# Designing a nanobody against a fungal dehydrogenase

The target is a putative short-chain dehydrogenase/reductase family protein from Sordariomycetes.

Target sequence: MKKLVGMDITGYAFVTGGGSGIGRACCVAFAKEGARGLVVADINLGNAQETAALAKSAAAHPDFRAEAIQVDVSVEESVKSAVAHAVQYLGRIDYAVHSAGIPGGTFDPIAEASFVDFKHLMDVNVHGTFLVTSHVSAAMTTQELKQASATDPARGATRGAIVNMSSVSSYMAVPKMVQYTTCKHAIVGITKTAGE

Starting nanobody, numbered sequentially along the chain: QVQLQESGGGLVQSGGSLRLSCAASRNILSFYEMGWYRQAPGNQRELVASIPSFGLALYVDSVKGRFTISRDIAENTVYLQMNSLNPEDTAVYYCKGDLYKRFREVEYWGKGTQVTVSS

Predicted structure:
């Protein structure tokens, strides 16, 4: 897993998709790098709880705290509630990593693709990214400014940062991956537009 | 049908080593994450180590530096190398694989292999 470039890890993190994979690795890295608090959000609460325990074991900050919550990123009320809970538990969100998503799998030709499966993929990967980005951004705009680096003040101050994780398959253009490729290109566009 | 089969467990003296294997009935890269879990008597099953299809392996604190998870893609097998074993490592060890079927998360578990570390 890659460290967040250009930022000191000194505050509070909110991670969707944190129950496994890159999201889980990000949660542990935040803890190792000195984060003061973490909310691990995932559709699978048990997996999120495992990650919270891993982060607590790895934490460098003596007052580190972590909590797991369930979120379905395809459901706006679920996202709204998860972000509100994270702000209540942490006091603020300084770093948000959106890692929830359905990766590419077995690929069928577009003529054989189920519209139901395509809609489900869009609901999670595209609508979910928008919902998480939108609600986290709204929460961040009301927070007090914070220095981006404790050791390099020239990097300025920030209300927070949002990172969307890209899949290694985002550049593959094969017929069987049309559904997945479409979602990944949309996610990249949303991330750039939200720009923090 | 996806099947995971563990092997390599057994009885070993404290300080010893074992290598667990988890053979999969399909390409192990099709699992977005694979991992080893353990369950000691009277305890809940707990994560020991995990490895995503892309990215770095993760370990719980109690096994860091002693255990290594790895995979052999050609053999469709995930391994857990366990060194410097102590009696607290005694448990049934399970292999887990996570994948997507029709864009839904599905998890598969092996049946487990017993590891017993004598003092």
């Amino acid at each position: 897993m890659k460290k967040l470039v250009g930022m000191d890890i000194t505050g509070y993190a909110f991670v969707t998709g944190g129950g496994s994979g890159i999201g889980r690795a990000c949660c542990v890295a935040f803890a190792k790098e000195g984060a003061r608090g973490l909310v691990v959000a995932d559709i699978n609460l048990g997996n999120a709880q495992e990650t919270a325990a891993l982060a607590k074991s790895a934490a460098a900050h003596p007052d580190f705290r972590a909590e797991a919550i369930q979120v379905d990123v395809s459901v706006e009320e679920s996202v709204k509630s998860a972000v509100a809970h994270a702000v209540q538990y942490l006091g603020r969100i300084d770093y948000a990593v959106h890692s929830a998503g359905i990766p590419g799998g077995t690929f069928d030709p577009i003529a054989e693709a189920s519209f139901v499966d395509f809609k489900h993929l869009m609901d999670v990967n595209v609508h979910g990214t928008f919902l998480v980005t939108s609600h986290v951004s709204a929460a961040m705009t009301t927070q007090e400014l914070k220095q981006a680096s404790a050791t390099d003040p020239a990097r300025g101050a920030t209300r927070g940062a949002i990172v969307n994780m890209s899949s290694v398959s985002s550049y593959m253009a094969v017929p069987k991956m049309v559904q997945y490729t479409t979602c990944k290109h949309a996610i990249v566009g949303i991330t750039k537009t939200a720009g923090e | 049908q996806v099947q995971l089969q563990e092997s390599g467990g057994g009885l070993v003296q404290s300080g010893g080593s074992l290598r667990l294997s988890c053979a999969a009935s399909r390409n192990i890269l099709s699992f977005y994450e694979m991992g080893w879990y353990r369950q000691a008597p009277g305890n809940q099953r707990e994560l020991v180590a995990s490895i995503p299809s892309f990215g770095l392996a993760l370990y719980v604190d109690s096994v860091k530096g002693r255990f290594t998870i790895s995979r052999d893609i050609a053999e469709n097998t995930v391994y857990l190398q366990m060194n410097s074993l102590n009696p607290e490592d005694t448990a049934v060890y399970y292999c887990k694989g996570d994948l997507y079927k029709r864009f839904r998360e599905v998890e598969y578990w092996g049946k487990g292999t017993q590891v017993t570390v004598s003092s």

All structures and binding effects described here were computed, not measured.

## Candidate 1: Y32T

Y32T, in CDR1, decreased predicted affinity. It replaced an aromatic ring with a small polar side chain, but neither design docked convincingly, so contacts could not explain the loss. The starting nanobody remained the baseline.

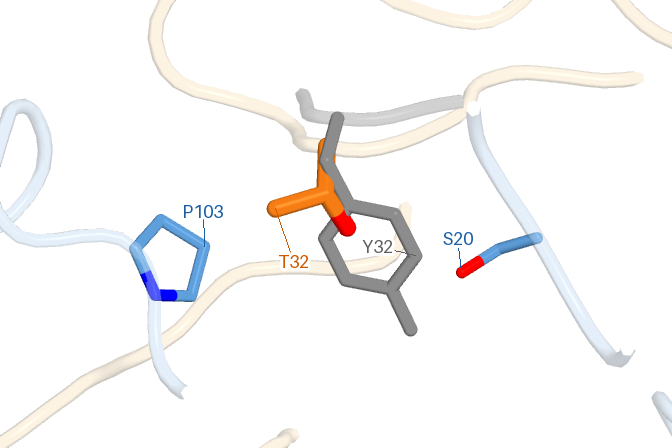
Y32T near target S20 and P103, with the old side chain gray, the new one orange and target residues blue. Each close-up shows one of several predicted models, with close polar atoms joined by dashes; the text goes by what most predictions agree on, which may be fewer bonds.

## Candidate 2: L58E

With L58E in CDR2, the modelled interaction got weaker. A hydrophobic side chain became a charged one, and the nanobody still lacked a reliable position on the target.

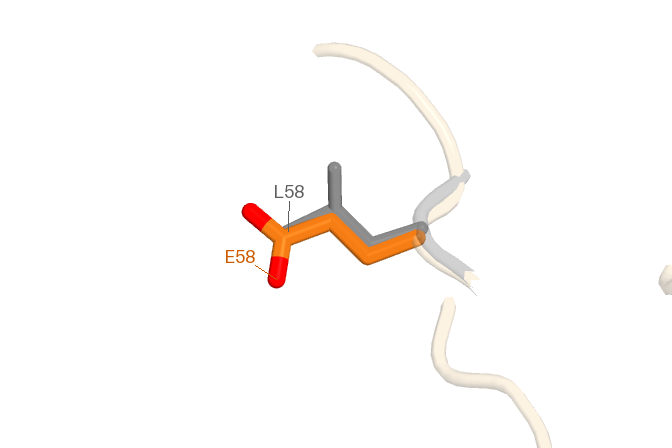
L58E, with the old binder overlaid on the new pose and no target residue close enough to draw.

## Candidate 3: F103P

F103P, in CDR3, came out behind in the prediction. Proline removes the aromatic ring and restricts the backbone, but the docking was too uncertain to tell whether either mattered.

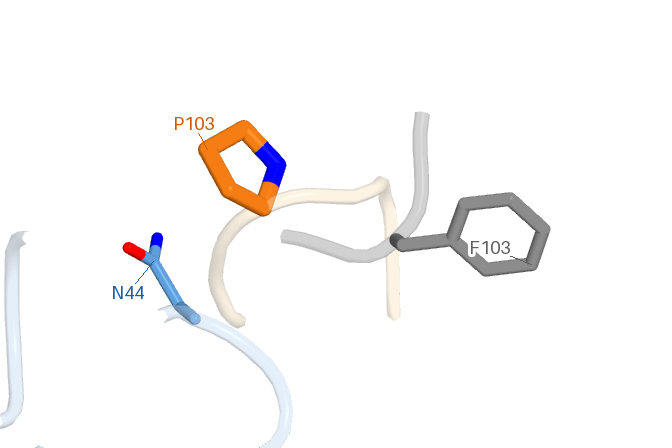
F103P near target N44, with the old binder overlaid on the new pose.

## Candidate 4: S50G

Predicted affinity fell with S50G in CDR2. Glycine gives up a hydroxyl and loosens the backbone, though there were no dependable contacts to compare.

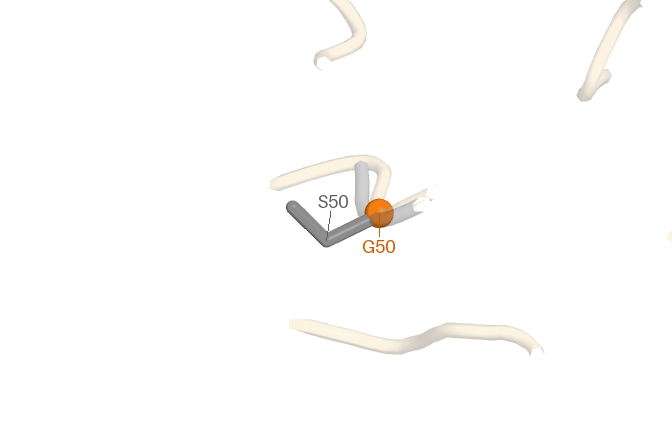
S50G, with the old binder overlaid on the new pose and no target residue within drawing range.

## Candidate 5: F103Y

F103Y was expected to be a weaker binder. It only added a hydroxyl to the CDR3 ring, and with the binding mode unresolved, the cause stayed unknown.

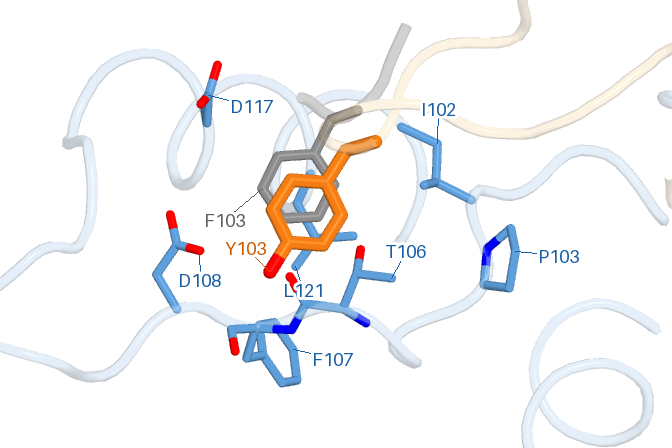
F103Y among target residues including I102, F107, D117 and L121.

## Candidate 6: E33N

E33N, in CDR1, lowered predicted affinity. It removed a negative charge, but no target partner could be assigned to either side chain.

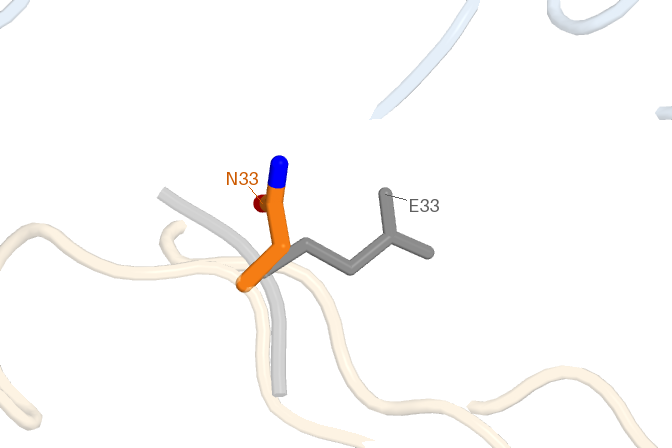
E33N, with the old binder overlaid on the new pose and no target residue near enough to show.

## Candidate 7: P52M

With P52M in CDR2, predicted affinity rose sharply. The nanobody now settled into a well-defined position, with M52 resting against target G21 and R24. Methionine's long, flexible side chain probably suited the space over the glycine and the nonpolar stem of the arginine. Removing proline may also have freed the loop. This became the baseline.

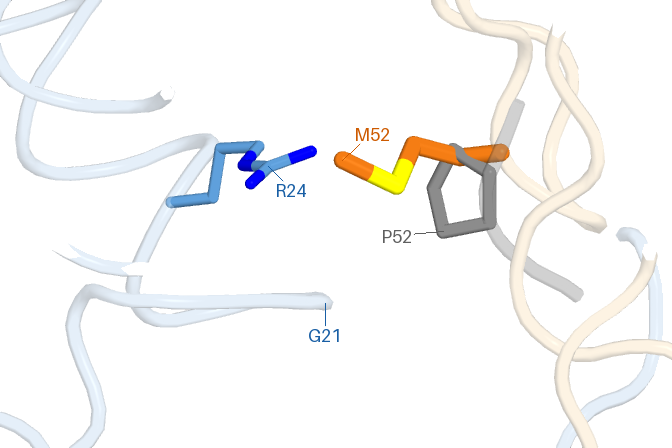
P52M beside target G21 and R24.

## Candidate 8: L58F

L58F came out far behind in the prediction. In CDR2, L58 had nestled against target R24, V28 and L54, whereas with phenylalanine the whole docking became uncertain. The rigid ring was probably too bulky for this helical surface.

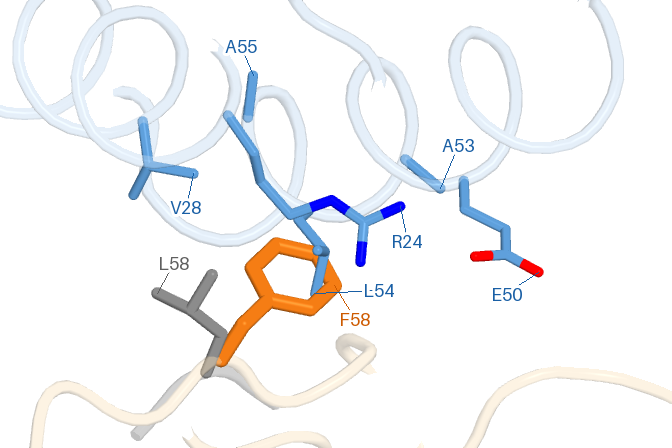
L58F near target R24, V28, E50 and L54, with the variant overlaid on the earlier pose.

## Candidate 9: L99G + K101R + E105K

Predicted affinity increased with the CDR3 mutations L99G + K101R + E105K. Positions 99 and 101 had no lasting target contact before or after. E105 had grazed target S20, and K105 also brushed target G101. Elsewhere, binder E107 gained a hydrogen bond to target N44, while binder D61 lost a backbone hydrogen bond to target S57.

The loop may have resettled, but no single mutation could be credited. All three joined the baseline.

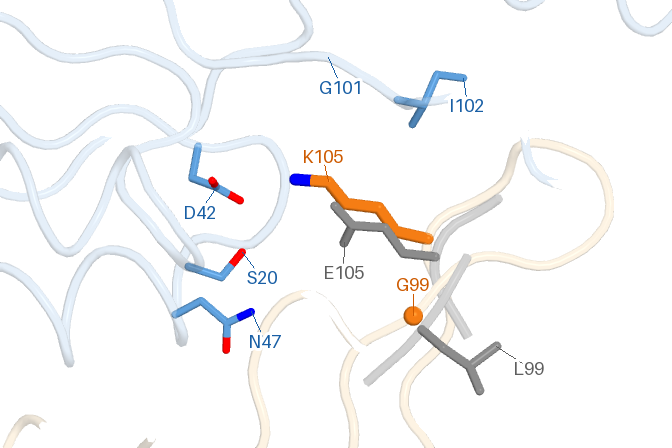
E105K and L99G with target S20, D42, N47, G101 and I102.

## Candidate 10: L58N + F103H + R104V

The modelled interaction got much weaker with L58N + F103H + R104V. In CDR2, L58 had contacted target R24 and V28. In CDR3, F103 had lain against target G104, G105, D117 and L121 and made a backbone hydrogen bond to H120, which binder R104 also touched.

The variant could no longer be placed reliably. Making two hydrophobic contacts polar may have contributed, but the three effects were inseparable.

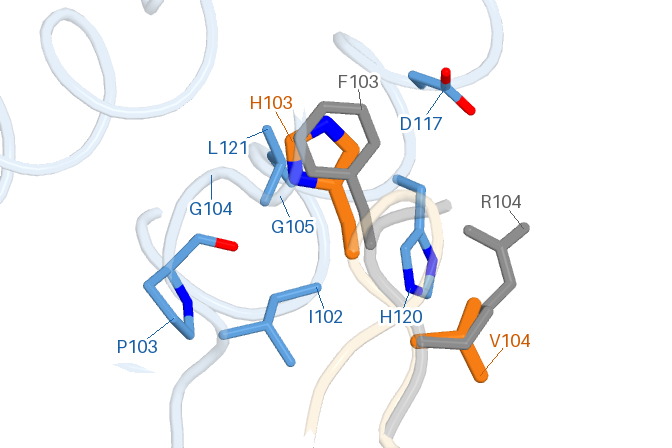
F103H and R104V near target G104, G105, D117, H120 and L121, with the variant overlaid on the earlier pose.

## Candidate 11: L58I

L58I decreased predicted affinity. This CDR2 position kept its contact with target R24 but exchanged V28 for L54, and binder K64 lost its hydrogen bond to target S57. Isoleucine matches leucine in size but branches nearer the backbone, so shape seemed to matter as well as hydrophobicity.

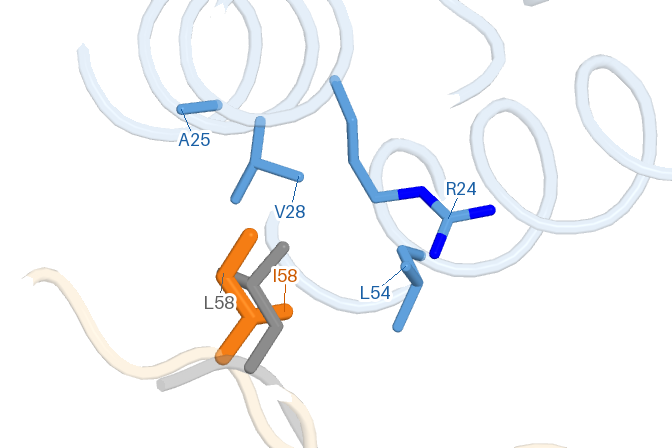
L58I beside target R24, A25, V28 and L54.

## Candidate 12: F54L

F54L, in CDR2, was expected to bind more weakly. Phenylalanine had rested on target I22, whereas leucine met a different patch: target P175, M177, V178 and Q179. Binder F103 also lost its backbone hydrogen bond to target H120. The smaller side chain perhaps failed to hold the loop at I22.

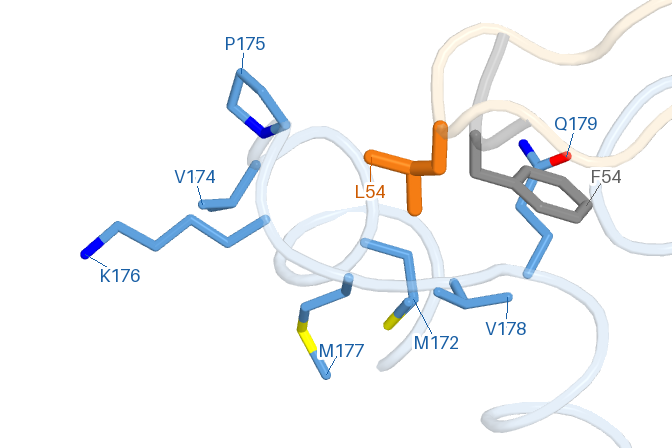
F54L beside target residues including P175, M177, V178 and Q179.

## Candidate 13: Y59M + R102K + E107D

Predicted affinity fell steeply with Y59M + R102K + E107D. In CDR2, position 59 kept a faint contact with target L54 and added one with S57. In CDR3, position 102 still skimmed target D117 and now also D108. Position 107 lost its hydrogen bond to target N44, plausibly because aspartate is shorter than glutamate. That was the clearest loss, but it could not be tied to the outcome on its own.

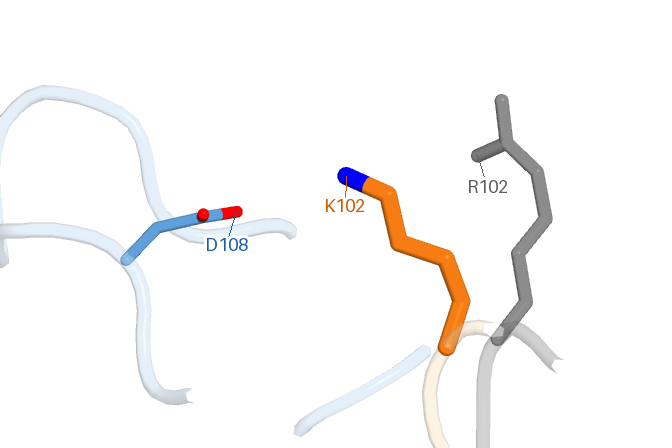
R102K near target D108.

## Candidate 14: F54W

F54W came out ahead in the prediction. Tryptophan preserved this CDR2 position's contact with target I22 and extended it to A25. Its larger ring system probably covered more of the nonpolar face of that helix. W54 was carried into the baseline.

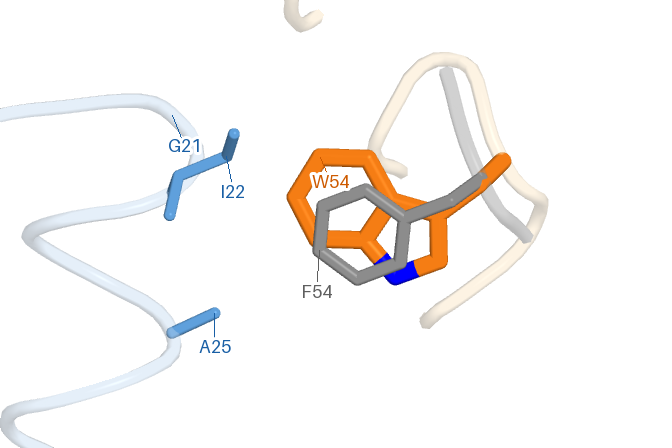
F54W beside target G21, I22 and A25.

## Candidate 15: F103S

F103S left predicted affinity about the same. In CDR3, serine gave up the contacts with target G104, G105, D117 and L121, along with the backbone hydrogen bond to H120, and touched target F107 instead. The aromatic ring thus appeared dispensable despite its broad contact. The baseline kept F103.

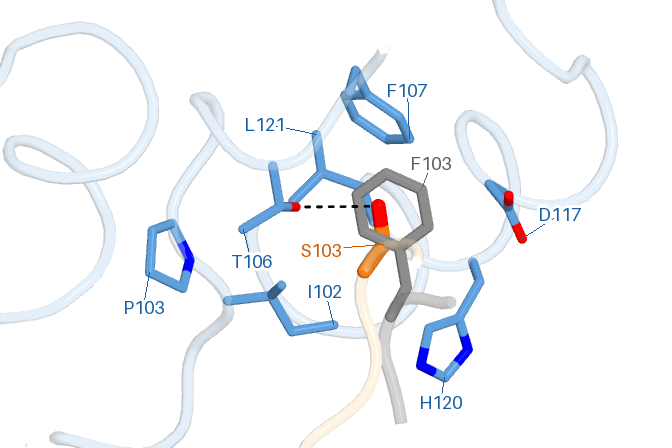
F103S among target residues including F107, D117, H120 and L121.

## Candidate 16: F103T

With F103T, the modelled interaction was essentially unchanged. Threonine lost the contacts with target G104, G105 and L121, but still met D117 and hydrogen-bonded to H120. Binder R104 also gained a hydrogen bond to that histidine. Polar contacts may have offset the lost packing, and the baseline again stood.

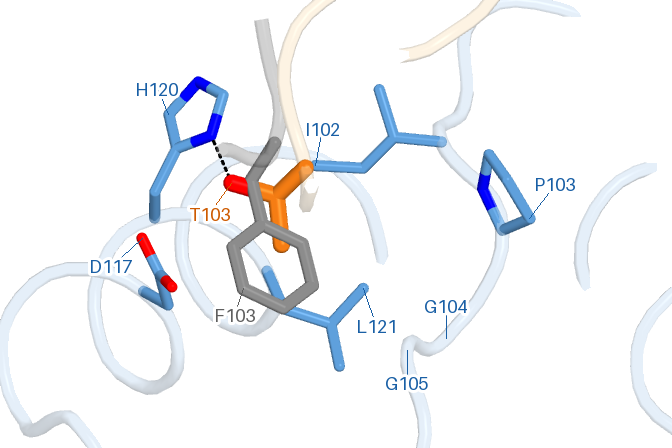
F103T near target G104, G105, D117, H120 and L121.

## Candidate 17: W54Y

W54Y was expected to be a much weaker binder. This CDR2 position left target I22 and A25 for K176, Q179 and Y180. Binder F103 gained a contact with target F107, and binder R104 a salt bridge with target D117, evidently without making up the loss.

Like leucine, tyrosine ended up away from I22. Since phenylalanine had stayed there, the hydroxyl may have been unwelcome on that nonpolar surface.

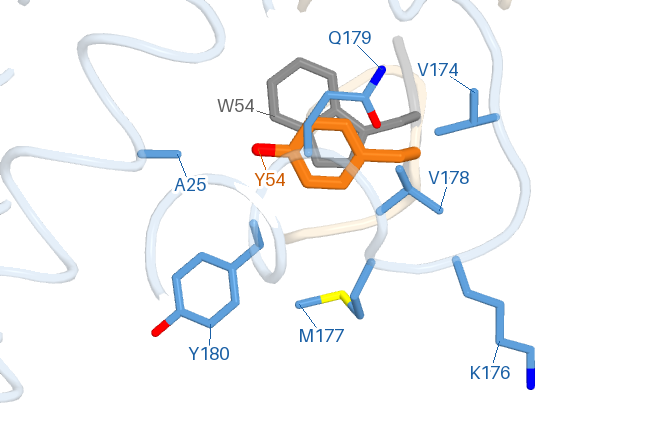
W54Y with target A25, K176, Q179, Y180 and neighboring residues.

## Candidate 18: Y32H

Predicted affinity decreased with Y32H in CDR1. Tyrosine had lain against target S20 and G21, which histidine only grazed. Binder R104 gained a salt bridge with target D117, but the smaller, more polar ring probably covered the loop less well. The baseline kept Y32.

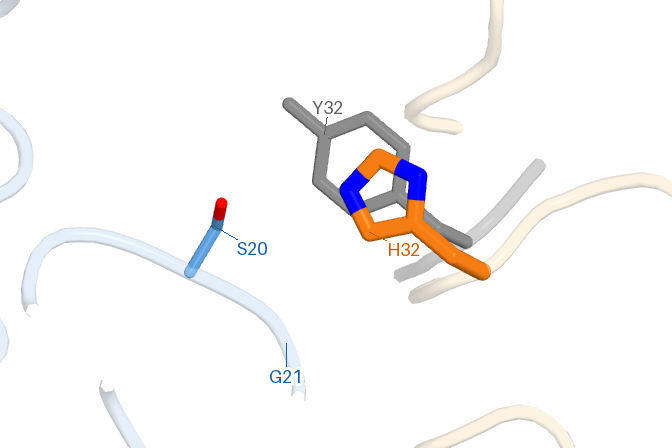
Y32H beside target S20 and G21.

## The best design and what the target wants

Candidate 14 was the best design, carrying P52M + F54W + L99G + K101R + E105K. It was predicted to bind far more strongly than the starting nanobody, with a confidently modelled interface.

Final sequence: QVQLQESGGGLVQSGGSLRLSCAASRNILSFYEMGWYRQAPGNQRELVASIMSWGLALYVDSVKGRFTISRDIAENTVYLQMNSLNPEDTAVYYCKGDGYRRFRKVEYWGKGTQVTVSS

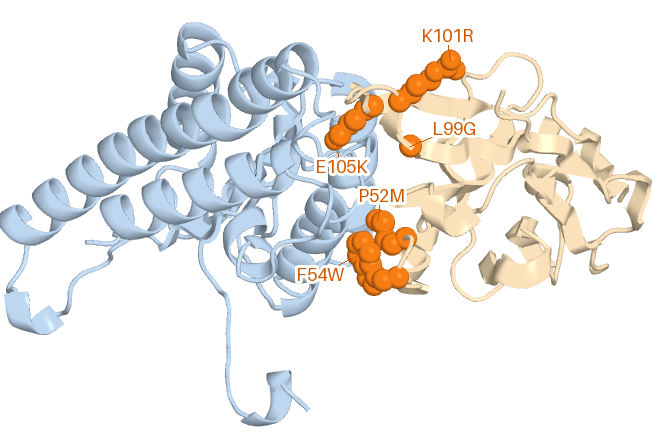
The final complex, with the target pale blue, the binder pale orange and side chains that differ from the start as orange spheres.

The predictions favored well-fitted hydrophobic side chains in CDR2, facing the target stretch from G21 to V28. Methionine at binder position 52, over G21 and R24, brought the large gain. Position 54 did best with tryptophan against I22 and A25, followed by phenylalanine, and binder L56 also contacted A25. Position 58 preferred leucine against target R24, V28 and L54.

In CDR1, tyrosine was favored at 32, over target S20 and G21. Binder E33 formed a salt bridge with target R24 and a hydrogen bond to the G21 backbone, suggesting that an acid belongs there.

The framework contributed too, although these positions were never varied. Binder Y37 hydrogen-bonded to target E50, binder L47 lay against target E50 and L54, and binder D61 and K64 hydrogen-bonded to target S57. In CDR3, Y100 contacted target I102 and P103, while position 103 accepted phenylalanine, serine or threonine about equally.

The predictions argued against proline at 52, leucine or tyrosine at 54, and phenylalanine or isoleucine at 58, as well as histidine at 32. Threonine at 32, asparagine at 33, glycine at 50, glutamate at 58 and proline or tyrosine at 103 also fared worse, but only before the nanobody had a defined binding mode. Overall, the predictions favored preserving the fit around target G21, I22 and R24 over gaining contacts elsewhere.